The target was acyl carrier protein from Actinomycetes.

Target sequence: MEREEVVTALEKALTEVLDQPVHDLKGDTRLFEDLHLDSTTALETLMALEDTIGLEVDPEELDADDFETVDKFTDFVLKAKA

Starting nanobody, numbered sequentially rather than by an antibody scheme: EVQLVESGGGLVQPGGSLRLSCVGSGRVIRYDSMGWYRQAPGQEPEFLARIYTTGKIKYADSVKGRFTISRDLAKSTVYLQMDYLKPEDTAVYYCNARQFLSKPEAWGQGTQVTVSS

Backbone model:
Amino acid sequence: MEREEVVTALEKALTEVLDQPVHDLKGDTRLFEDLHLDSTTALETLMALEDTIGLEVDPEELDADDFETVDKFTDFVLKAKA
Amino acid sequence: EVQLVESGGGLVQPGGSLRLSCVGSGRVIRYDSMGWYRQAPGQEPEFLARIYTTGKIKYADSVKGRFTISRDLAKSTVYLQMDYLKPEDTAVYYCNARQFLSKPEAWGQGTQVTVSS
Repeated sequence: MEREEVVTALEKALTEVLDQPVHDLKGDTRLFEDLHLDSTTALETLMALEDTIGLEVDPEELDADDFETVDKFTDFVLKAKA
Repeated sequence: EVQLVESGGGLVQPGGSLRLSCVGSGRVIRYDSMGWYRQAPGQEPEFLARIYTTGKIKYADSVKGRFTISRDLAKSTVYLQMDYLKPEDTAVYYCNARQFLSKPEAWGQGTQVTVSS
């Protein structure tokens, strides 16, 4: 799976979870600070990705660093799918 | 701060059933999941089951098919139904609550489950 595909899937998940359009994410975009996620919406975003791209992850294996930026989260997803 | 109180433990014969309850109370942190662990003397703690606010449920392979986690959101209560109990299920059972991506977590005091003929 390519980085661009992961980012596209993340944009769709965030649009659904935040109930507002999310597009053109940059790698250095901060998920909590810039997009205003909290622990609940971060969990919902992860579950939406499990539904859309078949990501099967134990939520207990992630930490706040994995959700720091779009790039860090994308790295996590690519590693989990490899 | 959240306080967790387990109940429902006791002595049961092999093949029997018990239902554990965990009641949460508190004012500070909204938790995103609650789960059950157990620890027998001389053993490391063992994860059993976890339920997330999204509805996701995870079970350890050792108890899948015999244990069922569920919740009552109105009562802030999580349950663990344990069926077909075996002597090796003997342990202290702990309730745990976590916020996603957060290190702080809350633990209950534990409830003893003893499976013996």

All structures and binding effects described here came from computation, not measurement.

## Candidate 1: K56L

When it came to K56L, predicted binding got worse than that of the starting design, which served as the reference (the best design so far). In CDR2, K56 had formed a salt bridge with target E50 and rested against M47 and P59. Leucine kept only the P59 contact, and binder D32 and K58 also lost contacts. Lysine's reach and charge probably both mattered.

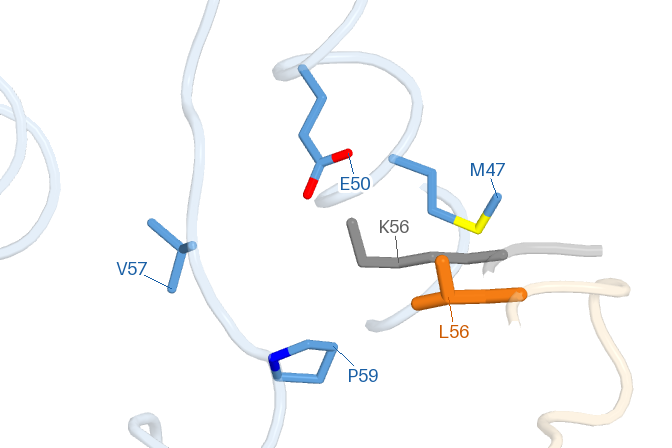
K56L beside target M47, E50 and P59, with the old side chain gray, the new one orange and target residues blue. Here and below, any dashes link polar atoms that lie close in one sampled model; the text follows the consensus of the predictions, so the two can differ.

## Candidate 2: R98E

For R98E, the predicted direction of binding was sharply downward. R98, in CDR3, had made a salt bridge with target E60, whereas the variant could not be placed reliably on the target. Putting one carboxylate beside another plausibly turned attraction into repulsion.

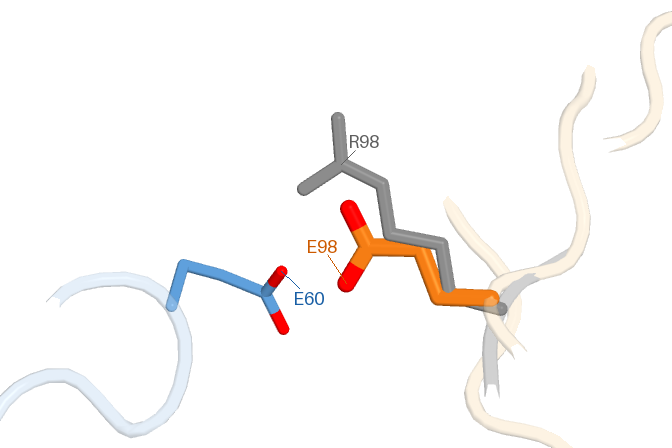
R98E near target E60, with the variant laid onto the reference pose.

## Candidate 3: D32L

D32L was predicted to be strongly affinity-lowering. In CDR1, D32 had hydrogen-bonded to target S39 and T40. No dependable binding arrangement emerged, but a leucine side chain cannot form hydrogen bonds and probably suited this polar patch poorly.

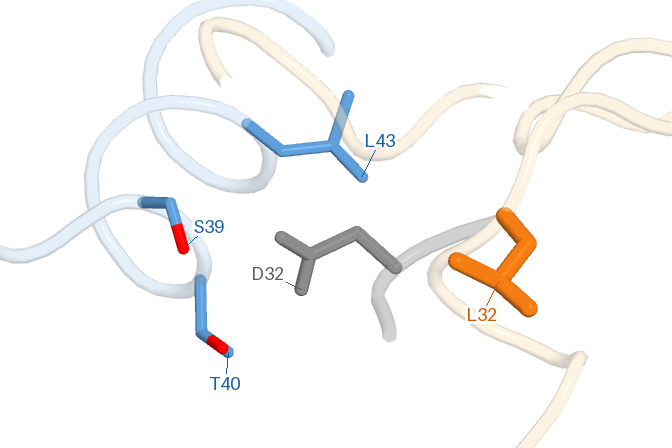
D32L beside target S39, T40 and L43.

## Candidate 4: D32N+R98G

There was reason to expect much weaker binding from D32N+R98G. Asparagine could in principle still bond to target S39 and T40, but glycine removed the side chain that had paired with target E60. That made R98G the likelier culprit, though the complex was uncertain and the replacements were not separated.

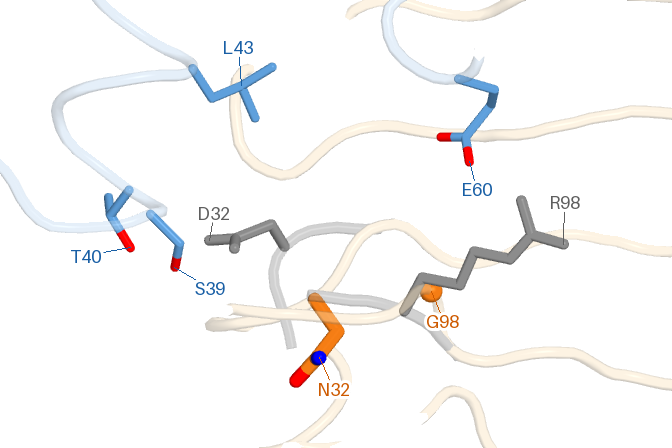
D32N+R98G laid onto the reference pose, near target S39, T40 and E60.

## Candidate 5: F100Y

Against the reference, the computed binding outcome for F100Y was a large loss. F100, in CDR3, had nestled among target S39, A42, L43, L46, P59 and F67, a mostly hydrophobic pocket. The variant had no trustworthy placement. Tyrosine adds only a hydroxyl, so the pocket may have lacked either room or a hydrogen-bonding partner for it.

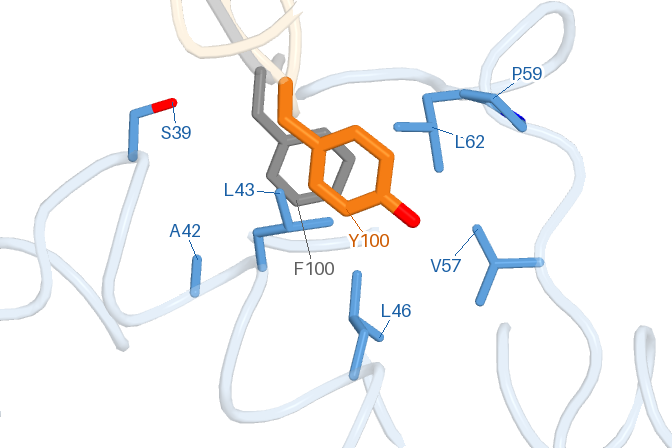
F100Y among target A42, L43, L46 and P59.

## Candidate 6: D32N+Q99I

With D32N+Q99I, modelled binding got much worse. Both D32 and the CDR3 residue Q99 had touched target S39, and the new contacts could not be established. A branched, nonpolar isoleucine may have fitted badly beside the serine, but neither replacement could be blamed alone.

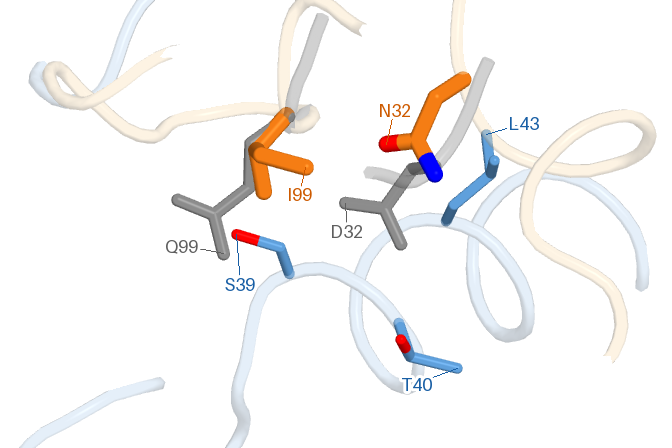
D32N+Q99I near target S39, T40 and L43.

## Candidate 7: Y52L

Y52L sent predicted binding steeply downward. In CDR2, Y52 had lain against target L43 and P59 and hydrogen-bonded to E60. The variant found no convincing binding mode. Although leucine is hydrophobic, it probably could not replace the broad face of an aromatic ring.

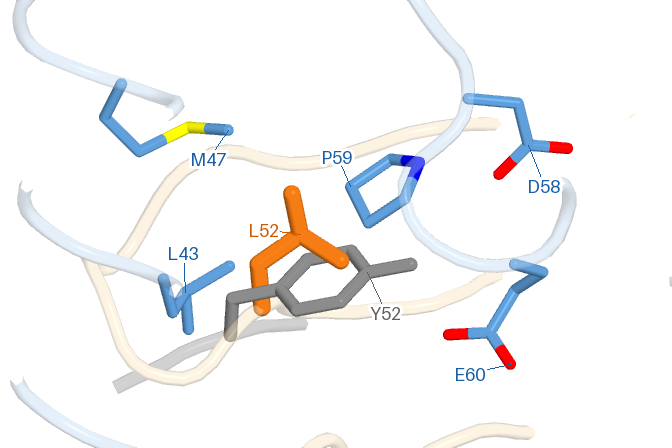
Y52L overlaid on the reference pose, beside target L43, P59 and E60.

## Candidate 8: Y52K+T54L+K56I+R98N

The prediction classed Y52K+T54L+K56I+R98N as severely affinity-lowering. These replacements removed the ring over target L43 and P59 and the charges paired with target E50 and E60. They also enlarged CDR2 residue 54, which had touched target L43, E44 and M47. With so much changed and no reliable complex, individual effects could not be untangled.

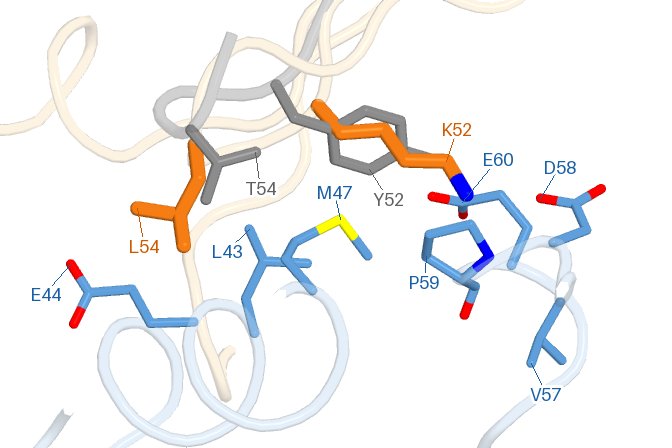
T54L and Y52K laid onto the reference pose, near target L43, E44, M47 and P59.

## Candidate 9: T53N+R98Y

T53N+R98Y was expected to make binding weaker. T53, in CDR2, had only grazed target L43, while R98 had paired with target E60. Losing that positive charge was a plausible cause, although the variant's placement was unresolved and T53N may have contributed.

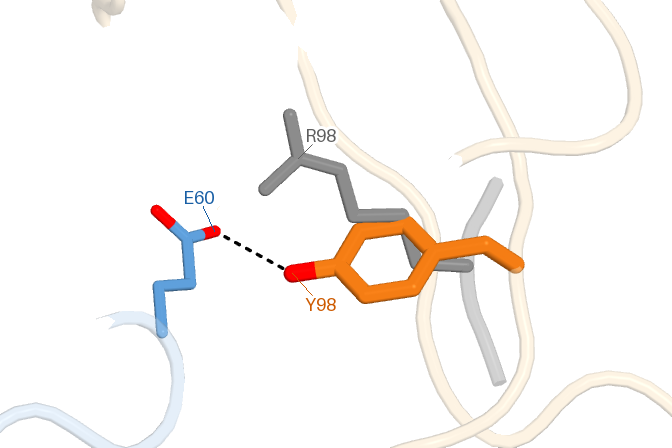
R98Y beside target E60.

## Candidate 10: D32H+T54V+K58R+Q99L

Compared with the reference, D32H+T54V+K58R+Q99L brought a heavy loss in predicted binding. Binder K58, in CDR2, had formed a salt bridge with target D58. Arginine preserved that positive charge, and valine roughly preserved the shape of T54. Suspicion therefore fell on the less conservative changes beside target S39, but there was no dependable structure to confirm it.

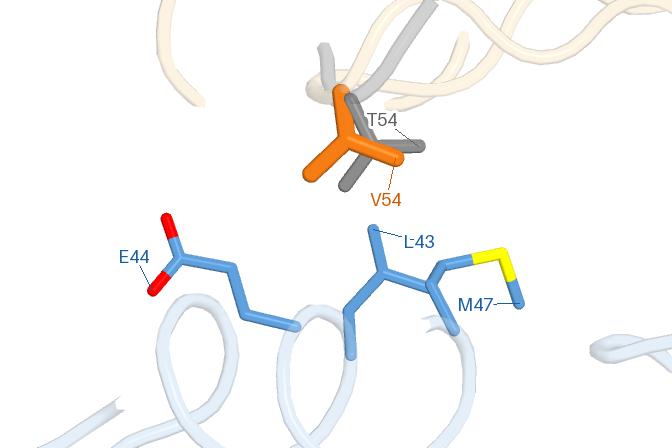
T54V overlaid on the reference pose, beside target L43, E44 and M47.

## Candidate 11: Y52E+L101S

When it came to Y52E+L101S, computed binding got far worse. L101, in CDR3, had sat against target F32, L62, D63 and F67. Serine offered little to this largely nonpolar patch, while Y52E traded a ring for a negative charge near target E60. Either could have hurt, and the bound arrangement remained uncertain.

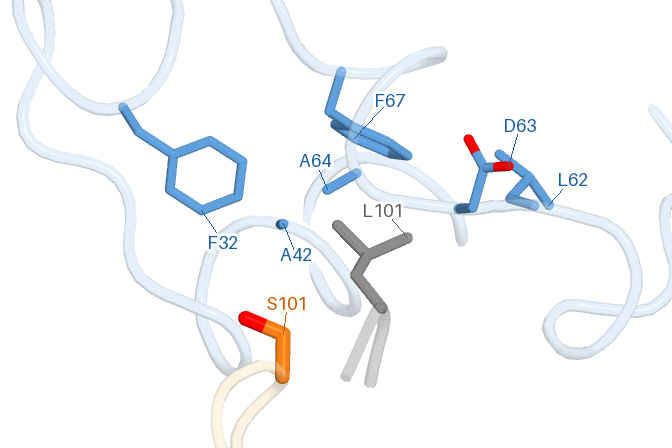
L101S laid onto the reference pose, among target F32, L62, D63 and F67.

## Candidate 12: Q99A

For Q99A, the binding prediction pointed downward, leaving the starting design as the reference. Glutamine had leaned on target S39, whereas alanine made no persistent target contact. The methyl group was probably too short to reach.

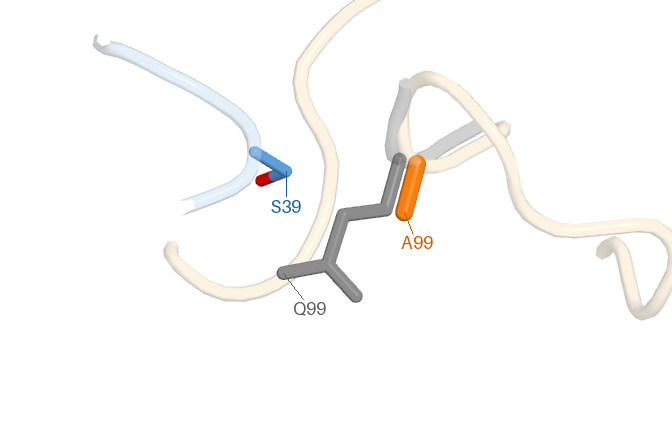
Q99A beside target S39.

## Candidate 13: I29S+D32N+Y52W+T54V

I29S+D32N+Y52W+T54V was predicted to be affinity-enhancing and became the reference, with all four replacements carried forward. W52 still covered target L43 and P59 but lacked tyrosine's hydrogen bond to E60. V54 retained the contacts with target L43, E44 and M47. N32 bonded to target S39 but no longer to T40, and binder F100 exchanged its packing against S39 for a hydrogen bond from its own backbone. CDR1 position 29 had no lasting target contact before or after.

A larger ring and a nonpolar valine may have suited the hydrophobic surface around target L43, though no replacement could be credited alone. D32N had also appeared in two losing candidates, a reminder that a combination's outcome need not apply to each member.

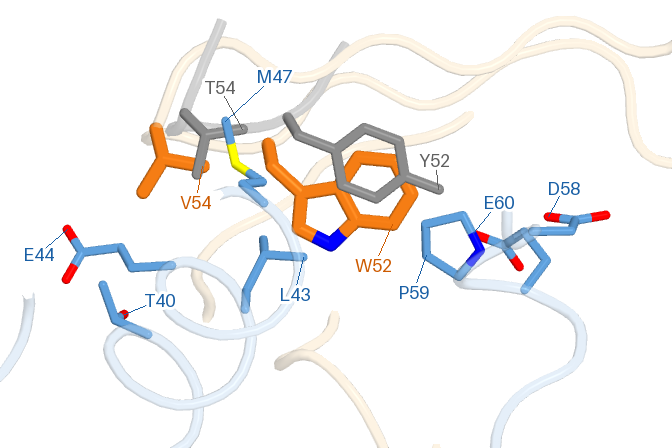
Y52W and T54V beside target L43, E44, M47, P59 and E60.

## Candidate 14: P104E

There was reason to expect much stronger binding from P104E, and it was carried into the reference. Neither proline nor glutamate at this CDR3 position touched the target consistently. The new hydrogen bonds lay elsewhere, from binder K56 to the backbone of target V57 and from binder K103 to the backbones of target E60 and L62. Proline restricts backbone geometry, so replacing it may have let the loop settle more favorably, although the contacts did not establish that mechanism.

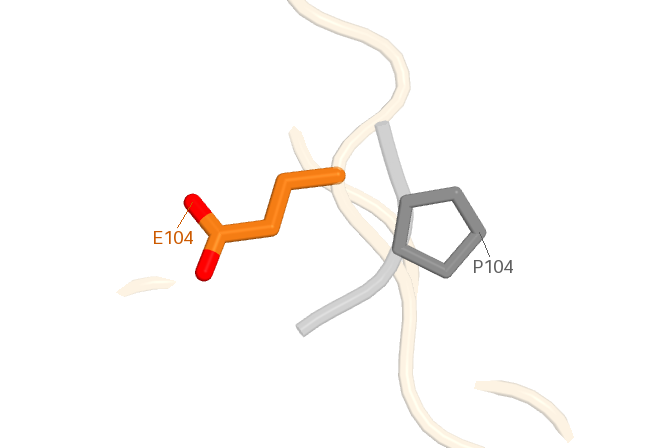
P104E, with no target residue close enough to be drawn.

## Candidate 15: S29I+N32H+W52Y+E104P

Against the updated reference, the modelled binding outcome for S29I+N32H+W52Y+E104P was a large loss. Three replacements restored starting residues, and histidine displaced the asparagine that had bonded to target S39 and touched L43. No reliable complex resulted. Undoing P104E probably contributed, given its effect alone, and histidine may have been too bulky at position 32.

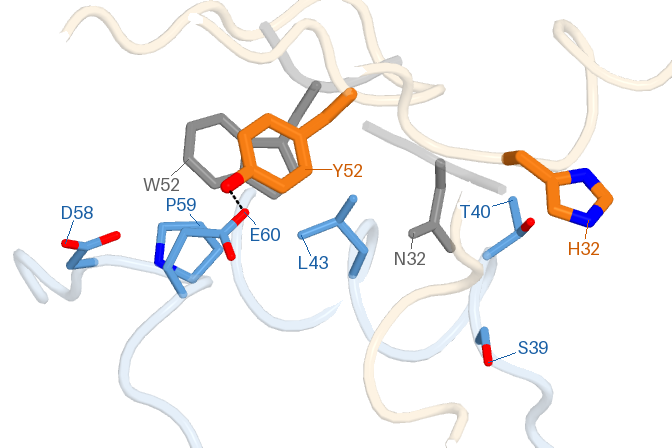
W52Y and N32H near target S39, L43, P59 and E60.

## Candidate 16: W52H+K58Y+F100Q+L101M

With W52H+K58Y+F100Q+L101M, predicted binding got much worse. The candidate shrank the ring over target L43 and P59, removed the charge facing target D58, put a polar amide at the pocket-filling position and altered the side chain against target F32 and F67. Its placement was uncertain, but poorer hydrophobic packing was a reasonable explanation for part of the loss.

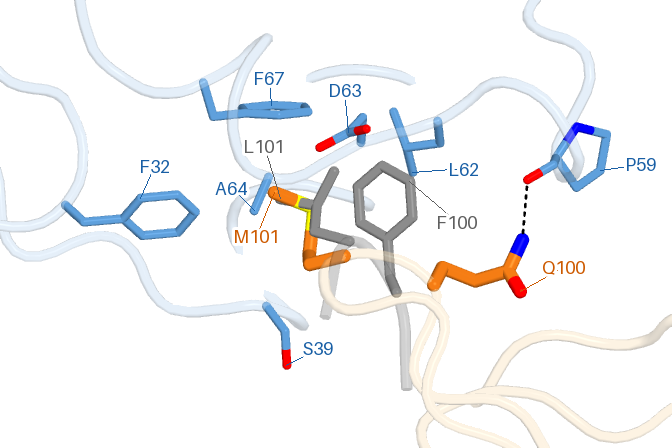
L101M and F100Q among target F32, P59, L62 and F67.

## Candidate 17: K58D+K103L

K58D+K103L moved computed binding sharply downward. The binder's new aspartate replaced the lysine that had paired with target D58, and leucine in CDR3 could not reproduce K103's hydrogen bonds to the target backbone at E60 and L62. Repulsion and lost bonding may both have mattered, though no credible complex was available to inspect.

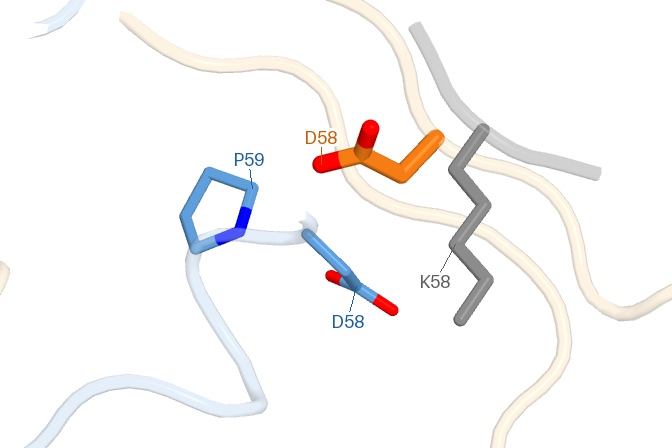
Binder replacement K58D beside target D58 and P59.

## Candidate 18: T53V+K103H

The prediction marked T53V+K103H as affinity-enhancing, and both replacements were kept. V53 only brushed target T40 and L43. H103 retained the hydrogen bond to the backbone of target L62 and lay against E60 instead of bonding to its backbone. Elsewhere, binder N32 gained a hydrogen bond to target T40, and binder R98 gained packing against target E60. The pair may have improved the overall fit, but their shares were not isolated.

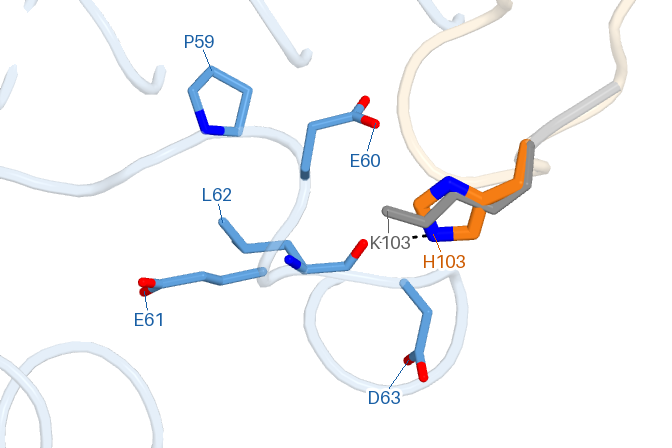
K103H beside target E60, E61 and L62.

## The resulting design

Candidate 18 was the best design overall, with a confidently modelled interface and far better predicted binding than the start. It carried I29S+D32N+Y52W+T53V+T54V+K103H+P104E.

Final sequence: EVQLVESGGGLVQPGGSLRLSCVGSGRVSRYNSMGWYRQAPGQEPEFLARIWVVGKIKYADSVKGRFTISRDLAKSTVYLQMDYLKPEDTAVYYCNARQFLSHEEAWGQGTQVTVSS

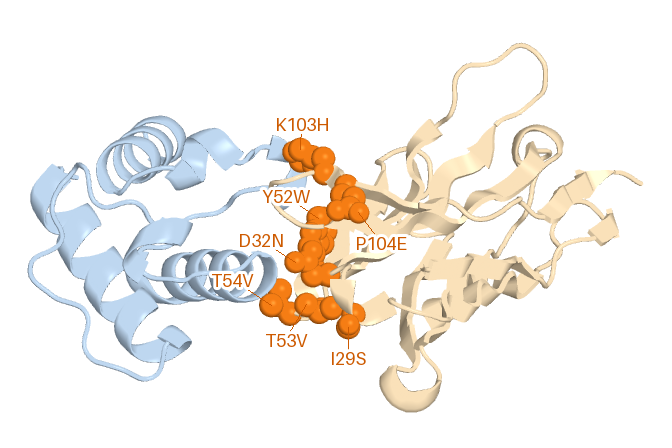
The whole final complex, with the target pale blue, the binder pale orange and side chains that differ from the start as orange spheres.

## What the predictions favored

The predictions favored a hydrophobic center. Binder F100 occupied the pocket lined by target A42, L43, L46, P59 and F67, and binder L101 covered target F32, L62 and F67. A large aromatic at binder position 52 lay over target L43 and P59, with a compact, branched residue at 54 beside it.

Around this center, the favored binder met target acids with positive charges: K56 with E50, K58 with D58, and R50 and R98 with E60. The polar patch at target S39 and T40 suited asparagine or aspartate at binder position 32 and glutamine at 99. Position 103 suited a side chain able to donate a hydrogen bond to the target backbone, and glutamate was much preferred to proline at 104 despite making no steady contact.

The predictions argued against removing or reversing the charges at binder positions 56, 58 and 98, adding polarity at 100 or 101, losing the ring at 52, shortening Q99, or placing leucine or histidine at 32. The warnings about positions 58 and 101 and about histidine at 32 were less certain, because they rested only on combined replacements.